# An antibody Fv against acyl carrier protein

The starting design is an antibody Fv that sits across a largely helical face of acyl carrier protein from Pseudomonadota.

Target sequence: MSTKLESEVISVVESALELKPGQLGAESKAEEIEKWDSLGQLSILVALDKLFDGKIATITDMAEADSMPRILAILRQHALI

Starting design: VH: EVQLQESGAELMKPGASVKISCKATGYTVLAFVNEWIKQRPGHSLEWIGEIWQAMDKIYYNEKVKGKVTFTADASSNTAYMQLSSLTSEDSAVYYCARRGLHAQYWGQGTTLTVSS VL: DIELTQSPATLSVTPGDSVSLSCRASQSIEEFLHWYQQKSHESPRLLIKYVNEIVSGIPSRFSGSGSGTDFTLSINSVETEDFGVYFCQQRYQNVTTFGGGTKLDIK

The predicted pose of the binder on its target:
């Protein structure tokens, strides 16, 4: 059973990138966001791993996920949302 | 420019062990996955496994469990694969590759020949 | 393991021809299918990720399509630099496998 909503994931990623509320949406891409760089990606991974109780560390495709659609698609593939 | 440099070709006897290195230069990706791929002459690519150093995780293909050990040295930006109890079936080119944000890079390959 | 079957095994063409290479998965892998090129004596190179996302630096004559179990790599107007072997790869739910490859040869 998924206990997390897409909106929660977007909010967590937004916060991990130190963006202001509303600056990240479901279609956002790393290439459009300066703070979404290598350090930002690590911050996203750590934050999502905490949100999902350590399960992100078992999903290595997340390392190169460079857009919100890709992050959400991977989470859906693993039944986490 | 990012480059992955693997150690040189190896000629080994059956039963020996070998350690292949993969050093990254030219940039740093903080959360990359380092993977290893085997290719025997005339055969397809075979995934051996991967190490995700930032998340402290290592994953092996079940078919090679017990044969292969991955390690990494963060200070030298180098990943290692050790193959044990070598047989002629281990003769192949071994590639390292790294996956991360906006990037996938491959080493030049290490040719391993196991013969008596 | 999820098996990927590529066809044809070899495809002989003249530069300028357009071609399609097939990859079929033994079960649905959704869109988690990637394409690699390997030229003679070279390392593999990622061409397309997630079915149809062309990697930066790859010529626009390469395209991908499909979903689920049936996937296609298309090359419009093959150039001499395109000859080599093409592999599909899946990374569905933590298991990575490659197809057997399609060799693209000059006719």
């Amino acid at each position: 059973m998924s206990t997390k909503l897409e909106s929660e994931v977007i909010s967590v990623v937004e916060s991990a990138l130190e963006l202001k509320p509303g600056q990240l949406g479901a279609e956002s891409k790393a290439e459009e966001i300066e703070k979404w760089d290598s350090l930002g990606q690590l911050s996203i991974l750590v934050a999502l791993d905490k949100l999902f109780d350590g399960k992100i560390a078992t999903i290595t495709d997340m390392a190169e996920a460079d857009s919100m659609p890709r992050i959400l698609a991977i989470l859906r593939q693993h039944a986490l949302i | 420019e990012v480059q992955l440099q693997e150690s040189g070709a190896e000629l080994m006897k059956p039963g020996a062990s070998v350690k292949i290195s993969c050093k990254a230069t030219g940039y740093t990706v903080l959360a990359f996955v380092n993977e290893w791929i085997k290719q025997r002459p005339g055969h397809s690519l075979e995934w051996i496994g991967e190490i995700w150093q930032a998340m402290d995780k290592i994953y092996y293909n079940e078919k090679v469990k017990g044969k292969v050990t991955f390690t990494a040295d963060a200070s030298s930006n180098t990943a290692y694969m050790q193959l044990s109890s070598l047989t002629s079936e281990d003769s192949a080119v071994y590639y390292c590759a790294r996956r991360g944000l906006h990037a996938q890079y491959w080493g030049q390959g290490t040719t391993l020949t196991v013969s008596s | 393991d999820i098996e990927l079957t590529q066809s044809p095994a070899t495809l002989s063409v003249t530069p300028g021809d357009s071609v399609s290479l097939s990859c079929r998965a033994s079960q649905s892998i959704e869109e988690f299918l990637h394409w690699y090129q390997q030229k003679s004596h070279e390392s593999p190179r990622l061409l397309i990720k997630y079915v149809n996302e062309i990697v930066s630096g790859i010529p626009s004559r390469f395209s991908g399509s499909g979903s689920g179990t049936d996937f296609t790599l298309s090359i419009n107007s093959v150039e001499t630099e395109d000859f080599g072997v093409y592999f599909c790869q899946q990374r569905y739910q933590n298991v990575t496998t490659f197809g057997g490859g399609t060799k693209l040869d000059i006719k």

Binder residues are marked HC (heavy chain) or LC (light chain) and numbered sequentially along each chain. Every structure and binding outcome here comes from computation rather than experiment.

HC Ala31, Trp52 and Met55 cover a mostly nonpolar target patch that includes Leu42, Leu45, Ala57 and Ala63. HC Arg99 and LC Arg91 form salt bridges with target Asp61 and Glu64. LC Lys49 pairs with target Asp66, and LC Glu31 and Glu53 with target Arg70.

## Mutant 1

Problem: What do HC Ala31Val, Trp52Tyr and Met55Phe do to the starting design?

Solution: Predicted affinity increases, and this becomes the working design. HC Val31 reaches beyond target Leu42 to Leu45 and Ala63. HC Tyr52 gives up target Leu45 but hydrogen-bonds to the Ile59 backbone, while HC Phe55 picks up that leucine. Fuller nonpolar packing probably helps, though no single replacement can be credited.

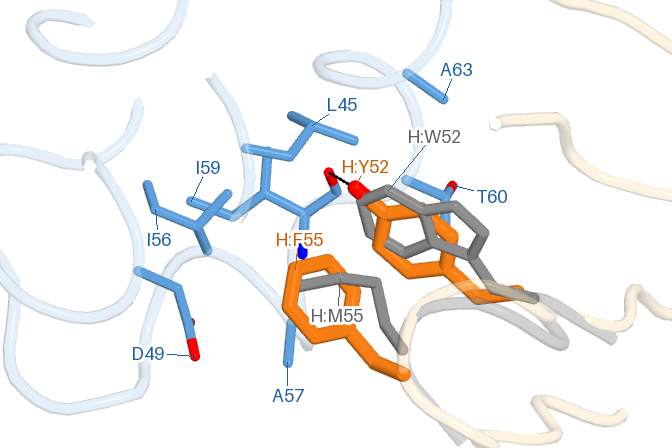
HC Trp52Tyr and Met55Phe, with old side chains gray and new ones orange, near target Leu45, Ala57 and Ile59 in blue. In every panel, a dashed line is a polar contact in that particular model; a bond that most other predictions lack is treated as absent in the text.

## Mutant 2

Problem: How does the working design respond to HC Tyr52Leu, Ala54Ile and Arg99Ile?

Solution: Predicted affinity decreases sharply. HC Leu52 retains only target Thr60, and uncharged HC Ile99 loses the salt bridges to target Asp61 and Glu64. These losses apparently outweigh the new packing of HC Ile54 against target Leu42 and Leu45.

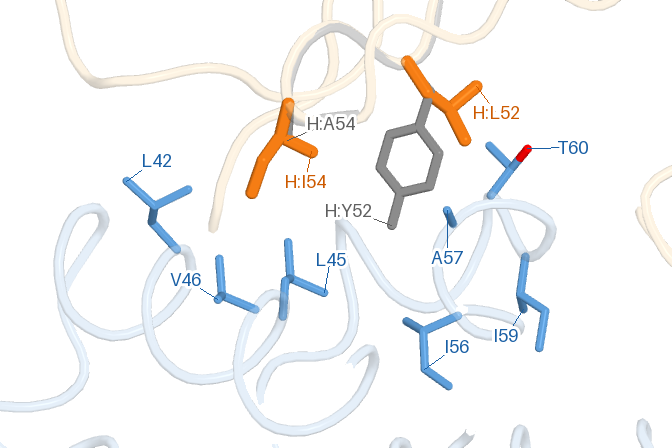
HC Tyr52Leu and Ala54Ile near target Leu42, Leu45 and Thr60.

## Mutant 3

Problem: What follows from HC Val31Asp, Tyr52Phe, Arg99Asp and Gly100Arg?

Solution: A large decrease in predicted affinity follows. No reliable arrangement of the complex emerges, so the new contacts are unknown. Plausibly, HC Asp31 suits the nonpolar patch poorly and the target's acids repel HC Asp99.

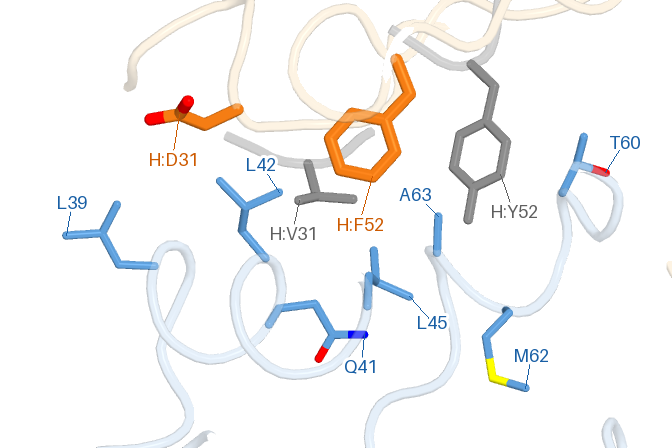
HC Tyr52Phe and Val31Asp with target Leu42, Leu45 and Ala63.

## Mutant 4

Problem: How do HC Lys57Asn, Tyr59Gln and Leu101Lys fare with LC Phe32His?

Solution: They greatly decrease predicted affinity. HC Lys101 trades packing against target Trp36, Asp37 and Gln41 for backbone hydrogen bonds to the first two. HC Asn57 takes over the bond from HC Tyr59 to the target Ala57 backbone, and LC His32 bonds to target Asp61 and Gln77. HC Val31, however, leaves the nonpolar patch. Polar groups must shed water to pair, so the new bonds may not repay the lost packing.

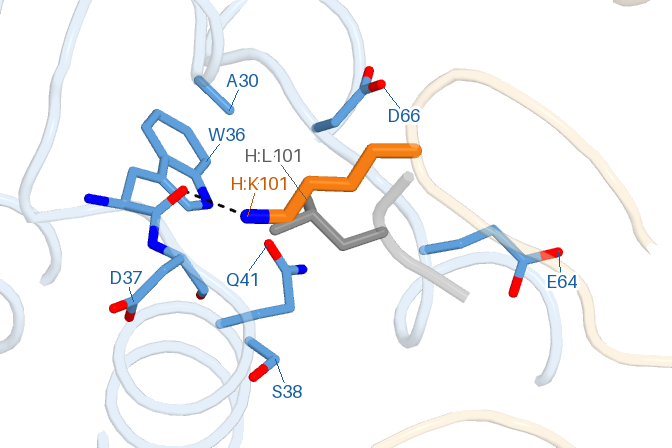
HC Leu101Lys beside target Trp36, Asp37 and Asp66.

## Mutant 5

Problem: What happens with HC Arg99Asn plus LC Glu30Ser, Phe32Leu and Tyr92Leu?

Solution: Predicted affinity decreases steeply, and the binder cannot be placed with confidence. Likely causes are losing the charge that paired with target Asp61 and Glu64, and the two rings that lay against target Gln77.

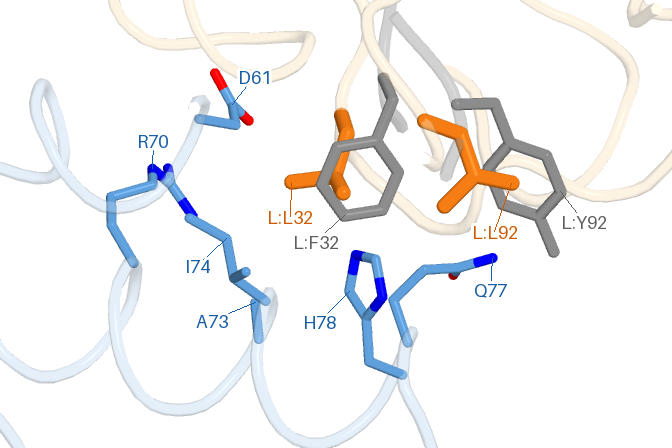
LC Phe32Leu and Tyr92Leu with target Ile74 and Gln77.

## Mutant 6

Problem: What is the effect of HC Tyr52Phe and Ala54Val with LC Asn94Gln?

Solution: Predicted affinity holds about level, so the working design stays. HC Phe52 loses the hydrogen bond to target Ile59 but keeps its packing and adds target Leu45, suggesting that the ring matters more than the hydroxyl. HC Val54 meets target Leu42, while LC Gln94 drops the bond to the target Thr58 backbone.

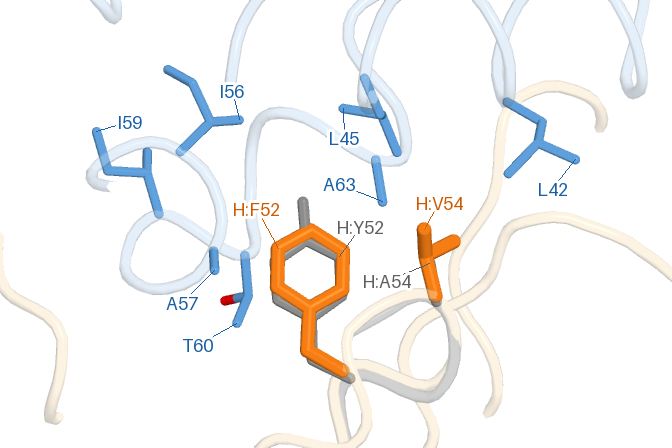
HC Tyr52Phe and Ala54Val near target Leu42, Leu45 and Ile59.

## Mutant 7

Problem: Where do HC Phe55Arg and Arg99Ala lead, together with LC Tyr92Ser?

Solution: The decrease in predicted affinity is large, and the binder's position becomes uncertain. Putting a charge where a ring met target Leu45 may hurt, as may removing the HC Arg99 salt bridges and the ring beside target Gln77.

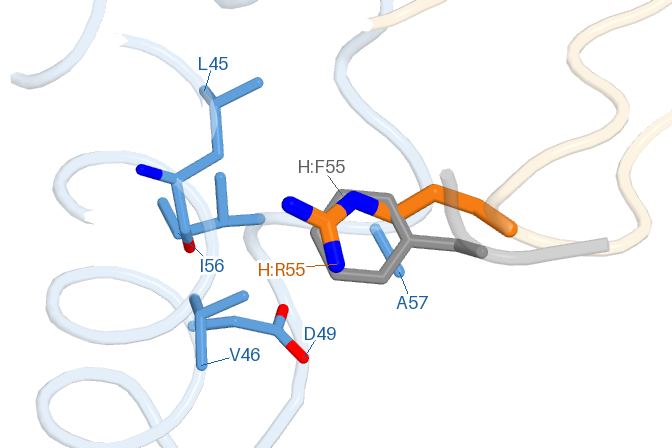
HC Phe55Arg with target Leu45, Asp49 and Ala57.

## Mutant 8

Problem: What comes of HC Val31Ile and Lys57Asn with LC Phe32Leu?

Solution: Predicted affinity decreases greatly. HC Ile31 contacts target Leu39 instead of Leu42, Leu45 and Ala63, and LC Leu32 only grazes target Gln77. HC Asn57 gains a bond to the target Ala57 backbone, but HC Tyr52 loses its packing there and its bond to target Ile59. The binder seems to shift, perhaps to accommodate the bulkier isoleucine.

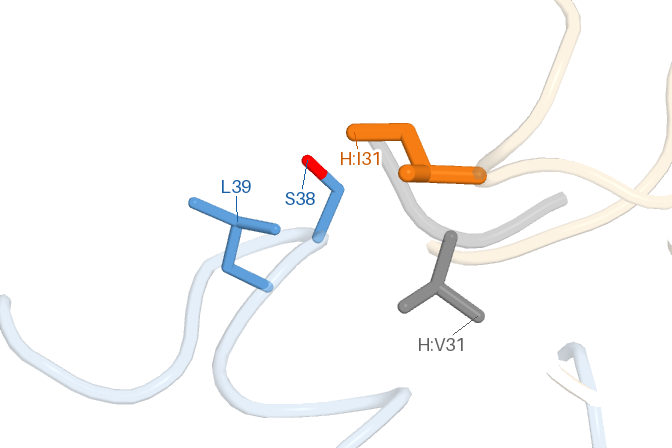
HC Val31Ile near target Ser38 and Leu39, with the old binder superimposed on the new pose.

## Mutant 9

Problem: How do HC Leu30Glu and Leu101Met perform alongside LC Glu31Tyr and Lys49Leu?

Solution: Together they sharply decrease predicted affinity. LC Tyr31 rests against target Arg70 without the former salt bridge, and LC Leu49 cannot pair with target Asp66. HC Met101 also loses that aspartate, while HC Glu30 still meets target Ser38. The missing charge pairs probably contribute.

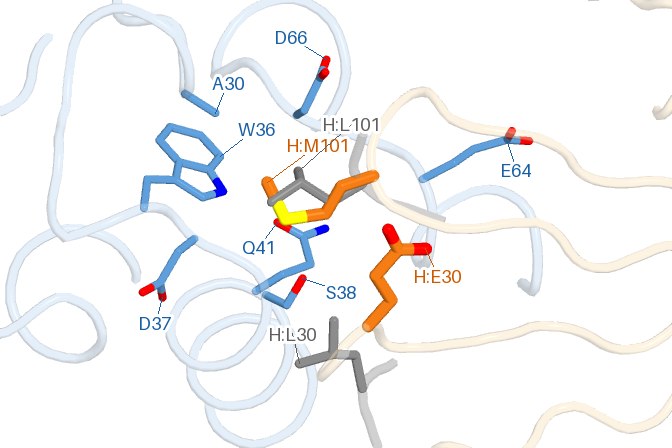
HC Leu101Met and Leu30Glu near target Trp36, Ser38 and Asp66.

## Mutant 10

Problem: What results from HC Val29Ser and Lys57Ile with LC Asn94Gln and Thr96Arg?

Solution: Predicted affinity increases, and all four replacements enter the working design. Where threonine made no lasting contact, LC Arg96 hydrogen-bonds to target Thr60 and forms a salt bridge with Asp61. The other three only brush the target, and bonds from LC position 94 to target Thr58 and from HC Tyr52 to target Ile59 disappear. Extra positive charge at the acidic patch is the likeliest explanation, though it is not tested alone.

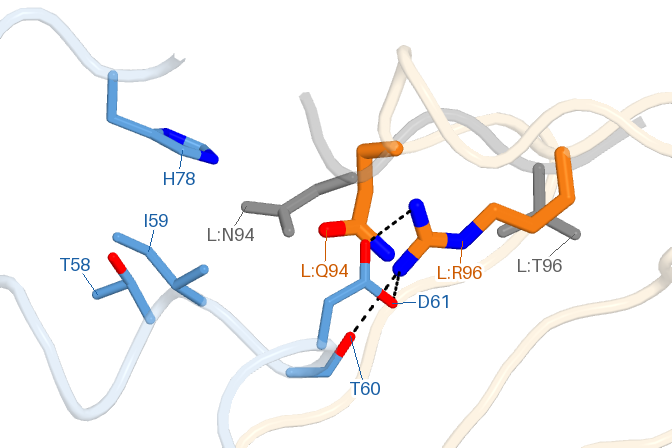
LC Asn94Gln and Thr96Arg beside target Thr58, Thr60 and Asp61.

## Mutant 11

Problem: What does HC Gly100Ser do in combination with LC Tyr50Lys, Arg91Leu and Tyr92Arg?

Solution: There is a steep decrease in predicted affinity. LC Leu91 forfeits the salt bridges to target Asp61 and Glu64, and LC Lys50 loses the packing against target Arg70. LC Glu31 and Lys49 lose their bridges too. HC Ser100 and LC Arg92 keep their predecessors' contacts, which points to disrupted charge pairing.

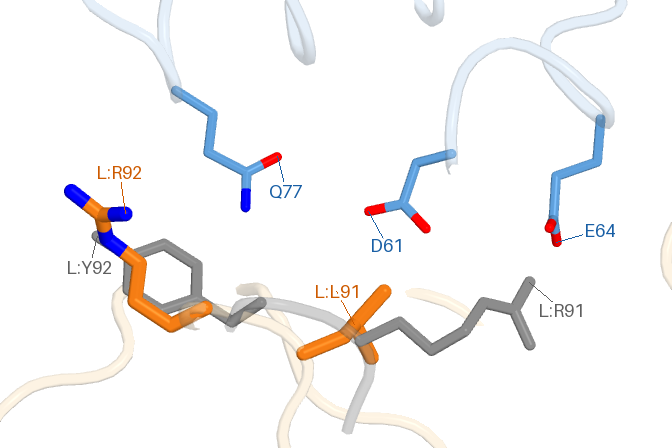
LC Arg91Leu and Tyr92Arg near target Asp61, Glu64 and Gln77.

## Mutant 12

Problem: How does HC Gly100Ala fare with LC Glu30Leu and Ile54Leu?

Solution: Predicted affinity is essentially unchanged, and none is kept. Like glycine, HC Ala100 only skims target Ala63 and Glu64. Neither LC position engages the target steadily, before or after.

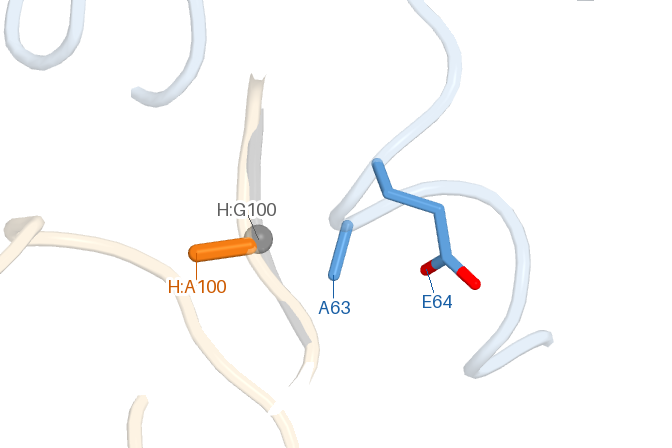
HC Gly100Ala beside target Ala63 and Glu64.

## Mutant 13

Problem: What happens when HC Tyr52Gln and Phe55Leu join LC Lys49Gly and Tyr50Leu?

Solution: Predicted affinity decreases. Both leucines preserve the rings' contacts, but HC Gln52 loses target Ala57. LC Gly49 cannot bridge to target Asp66, and LC Glu31 parts from target Arg70. Reduced packing and fewer charge pairs may both matter.

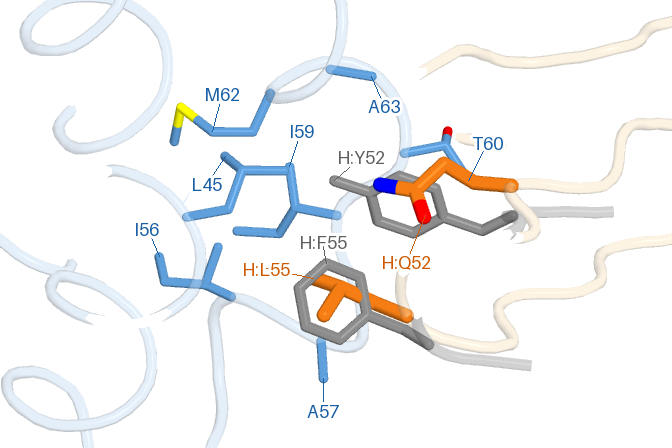
HC Tyr52Gln and Phe55Leu near target Leu45, Ala57 and Thr60.

## Mutant 14

Problem: What is the outcome of HC Ser29Pro and Phe32Tyr with LC Arg96Pro?

Solution: These replacements decrease predicted affinity. Both HC positions remain peripheral, whereas LC Pro96 loses the links to target Thr60 and Asp61, and LC Arg91 loses its bridge to target Glu64. This supports a role for LC Arg96, although proline could also reshape either loop.

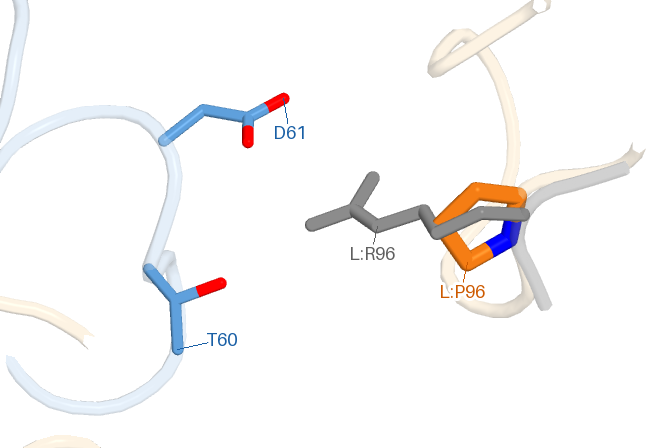
LC Arg96Pro with target Thr60 and Asp61.

## Mutant 15

Problem: How does the working design take HC Glu50Leu and Phe55Pro with LC Arg91Glu and Arg96Ser?

Solution: Predicted affinity decreases by a wide margin. LC Glu91 puts negative charge beside target Asp61 and Glu64, probably turning attraction into repulsion, and LC Ser96 loses contact. HC Leu50 cannot keep the hydrogen bond to target Thr60, and HC Pro55 no longer reaches target Leu45.

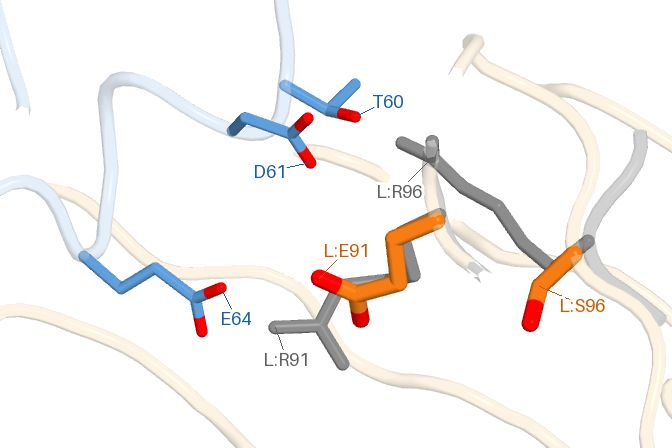
LC Arg91Glu and Arg96Ser near target Thr60, Asp61 and Glu64.

## Mutant 16

Problem: What follows from HC Leu30Pro and Gly100Ala with LC Arg91Lys?

Solution: Predicted affinity stays about the same, and the working design stands. LC Lys91 preserves the bridges to target Asp61 and Glu64, suggesting that either positive side chain serves. HC Pro30 adds packing against target Ser38 and Leu42 without evident benefit, and HC Ala100 remains marginal.

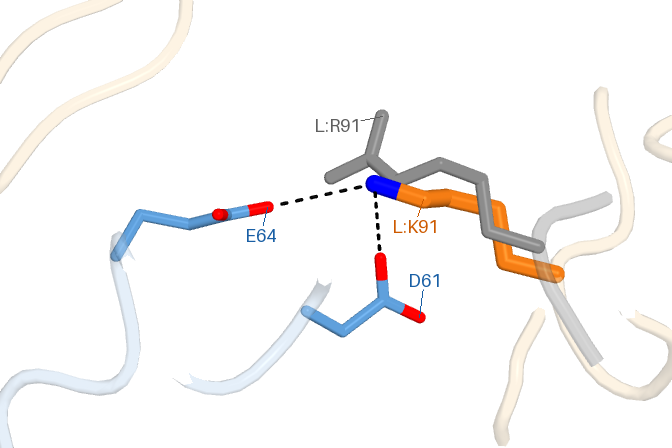
LC Arg91Lys beside target Asp61 and Glu64.

## What this target wants

The best design overall is mutant 10, with higher predicted affinity than the start and a confidently modelled interface. It carries HC Val29Ser, Ala31Val, Trp52Tyr, Met55Phe and Lys57Ile, plus LC Asn94Gln and Thr96Arg.

Final design: VH: EVQLQESGAELMKPGASVKISCKATGYTSLVFVNEWIKQRPGHSLEWIGEIYQAFDIIYYNEKVKGKVTFTADASSNTAYMQLSSLTSEDSAVYYCARRGLHAQYWGQGTTLTVSS VL: DIELTQSPATLSVTPGDSVSLSCRASQSIEEFLHWYQQKSHESPRLLIKYVNEIVSGIPSRFSGSGSGTDFTLSINSVETEDFGVYFCQQRYQQVRTFGGGTKLDIK

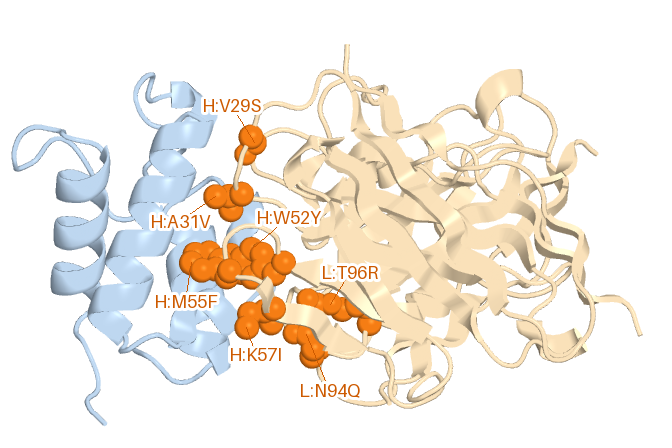
The final complex, with the target pale blue, the binder pale orange and side chains that differ from the start as orange spheres.

The predictions favor positive side chains at HC 99, LC 91 and LC 96, facing the acidic patch of target Asp61 and Glu64. They also favor keeping LC Lys49 opposite target Asp66 and LC Glu31 opposite target Arg70.

For packing, they favor compact valine at HC 31, an aromatic ring at HC 52 and a large nonpolar residue at HC 55. The best design also retains HC Leu101 against target Trp36, HC Glu50 bonded to target Thr60, and rings at LC 32 and 92 against target Gln77.

Because replacements come in groups, these preferences are inferences. The combinations to avoid remove or reverse the paired charges, put charge on the nonpolar patch, or give up broad packing for extra hydrogen bonds.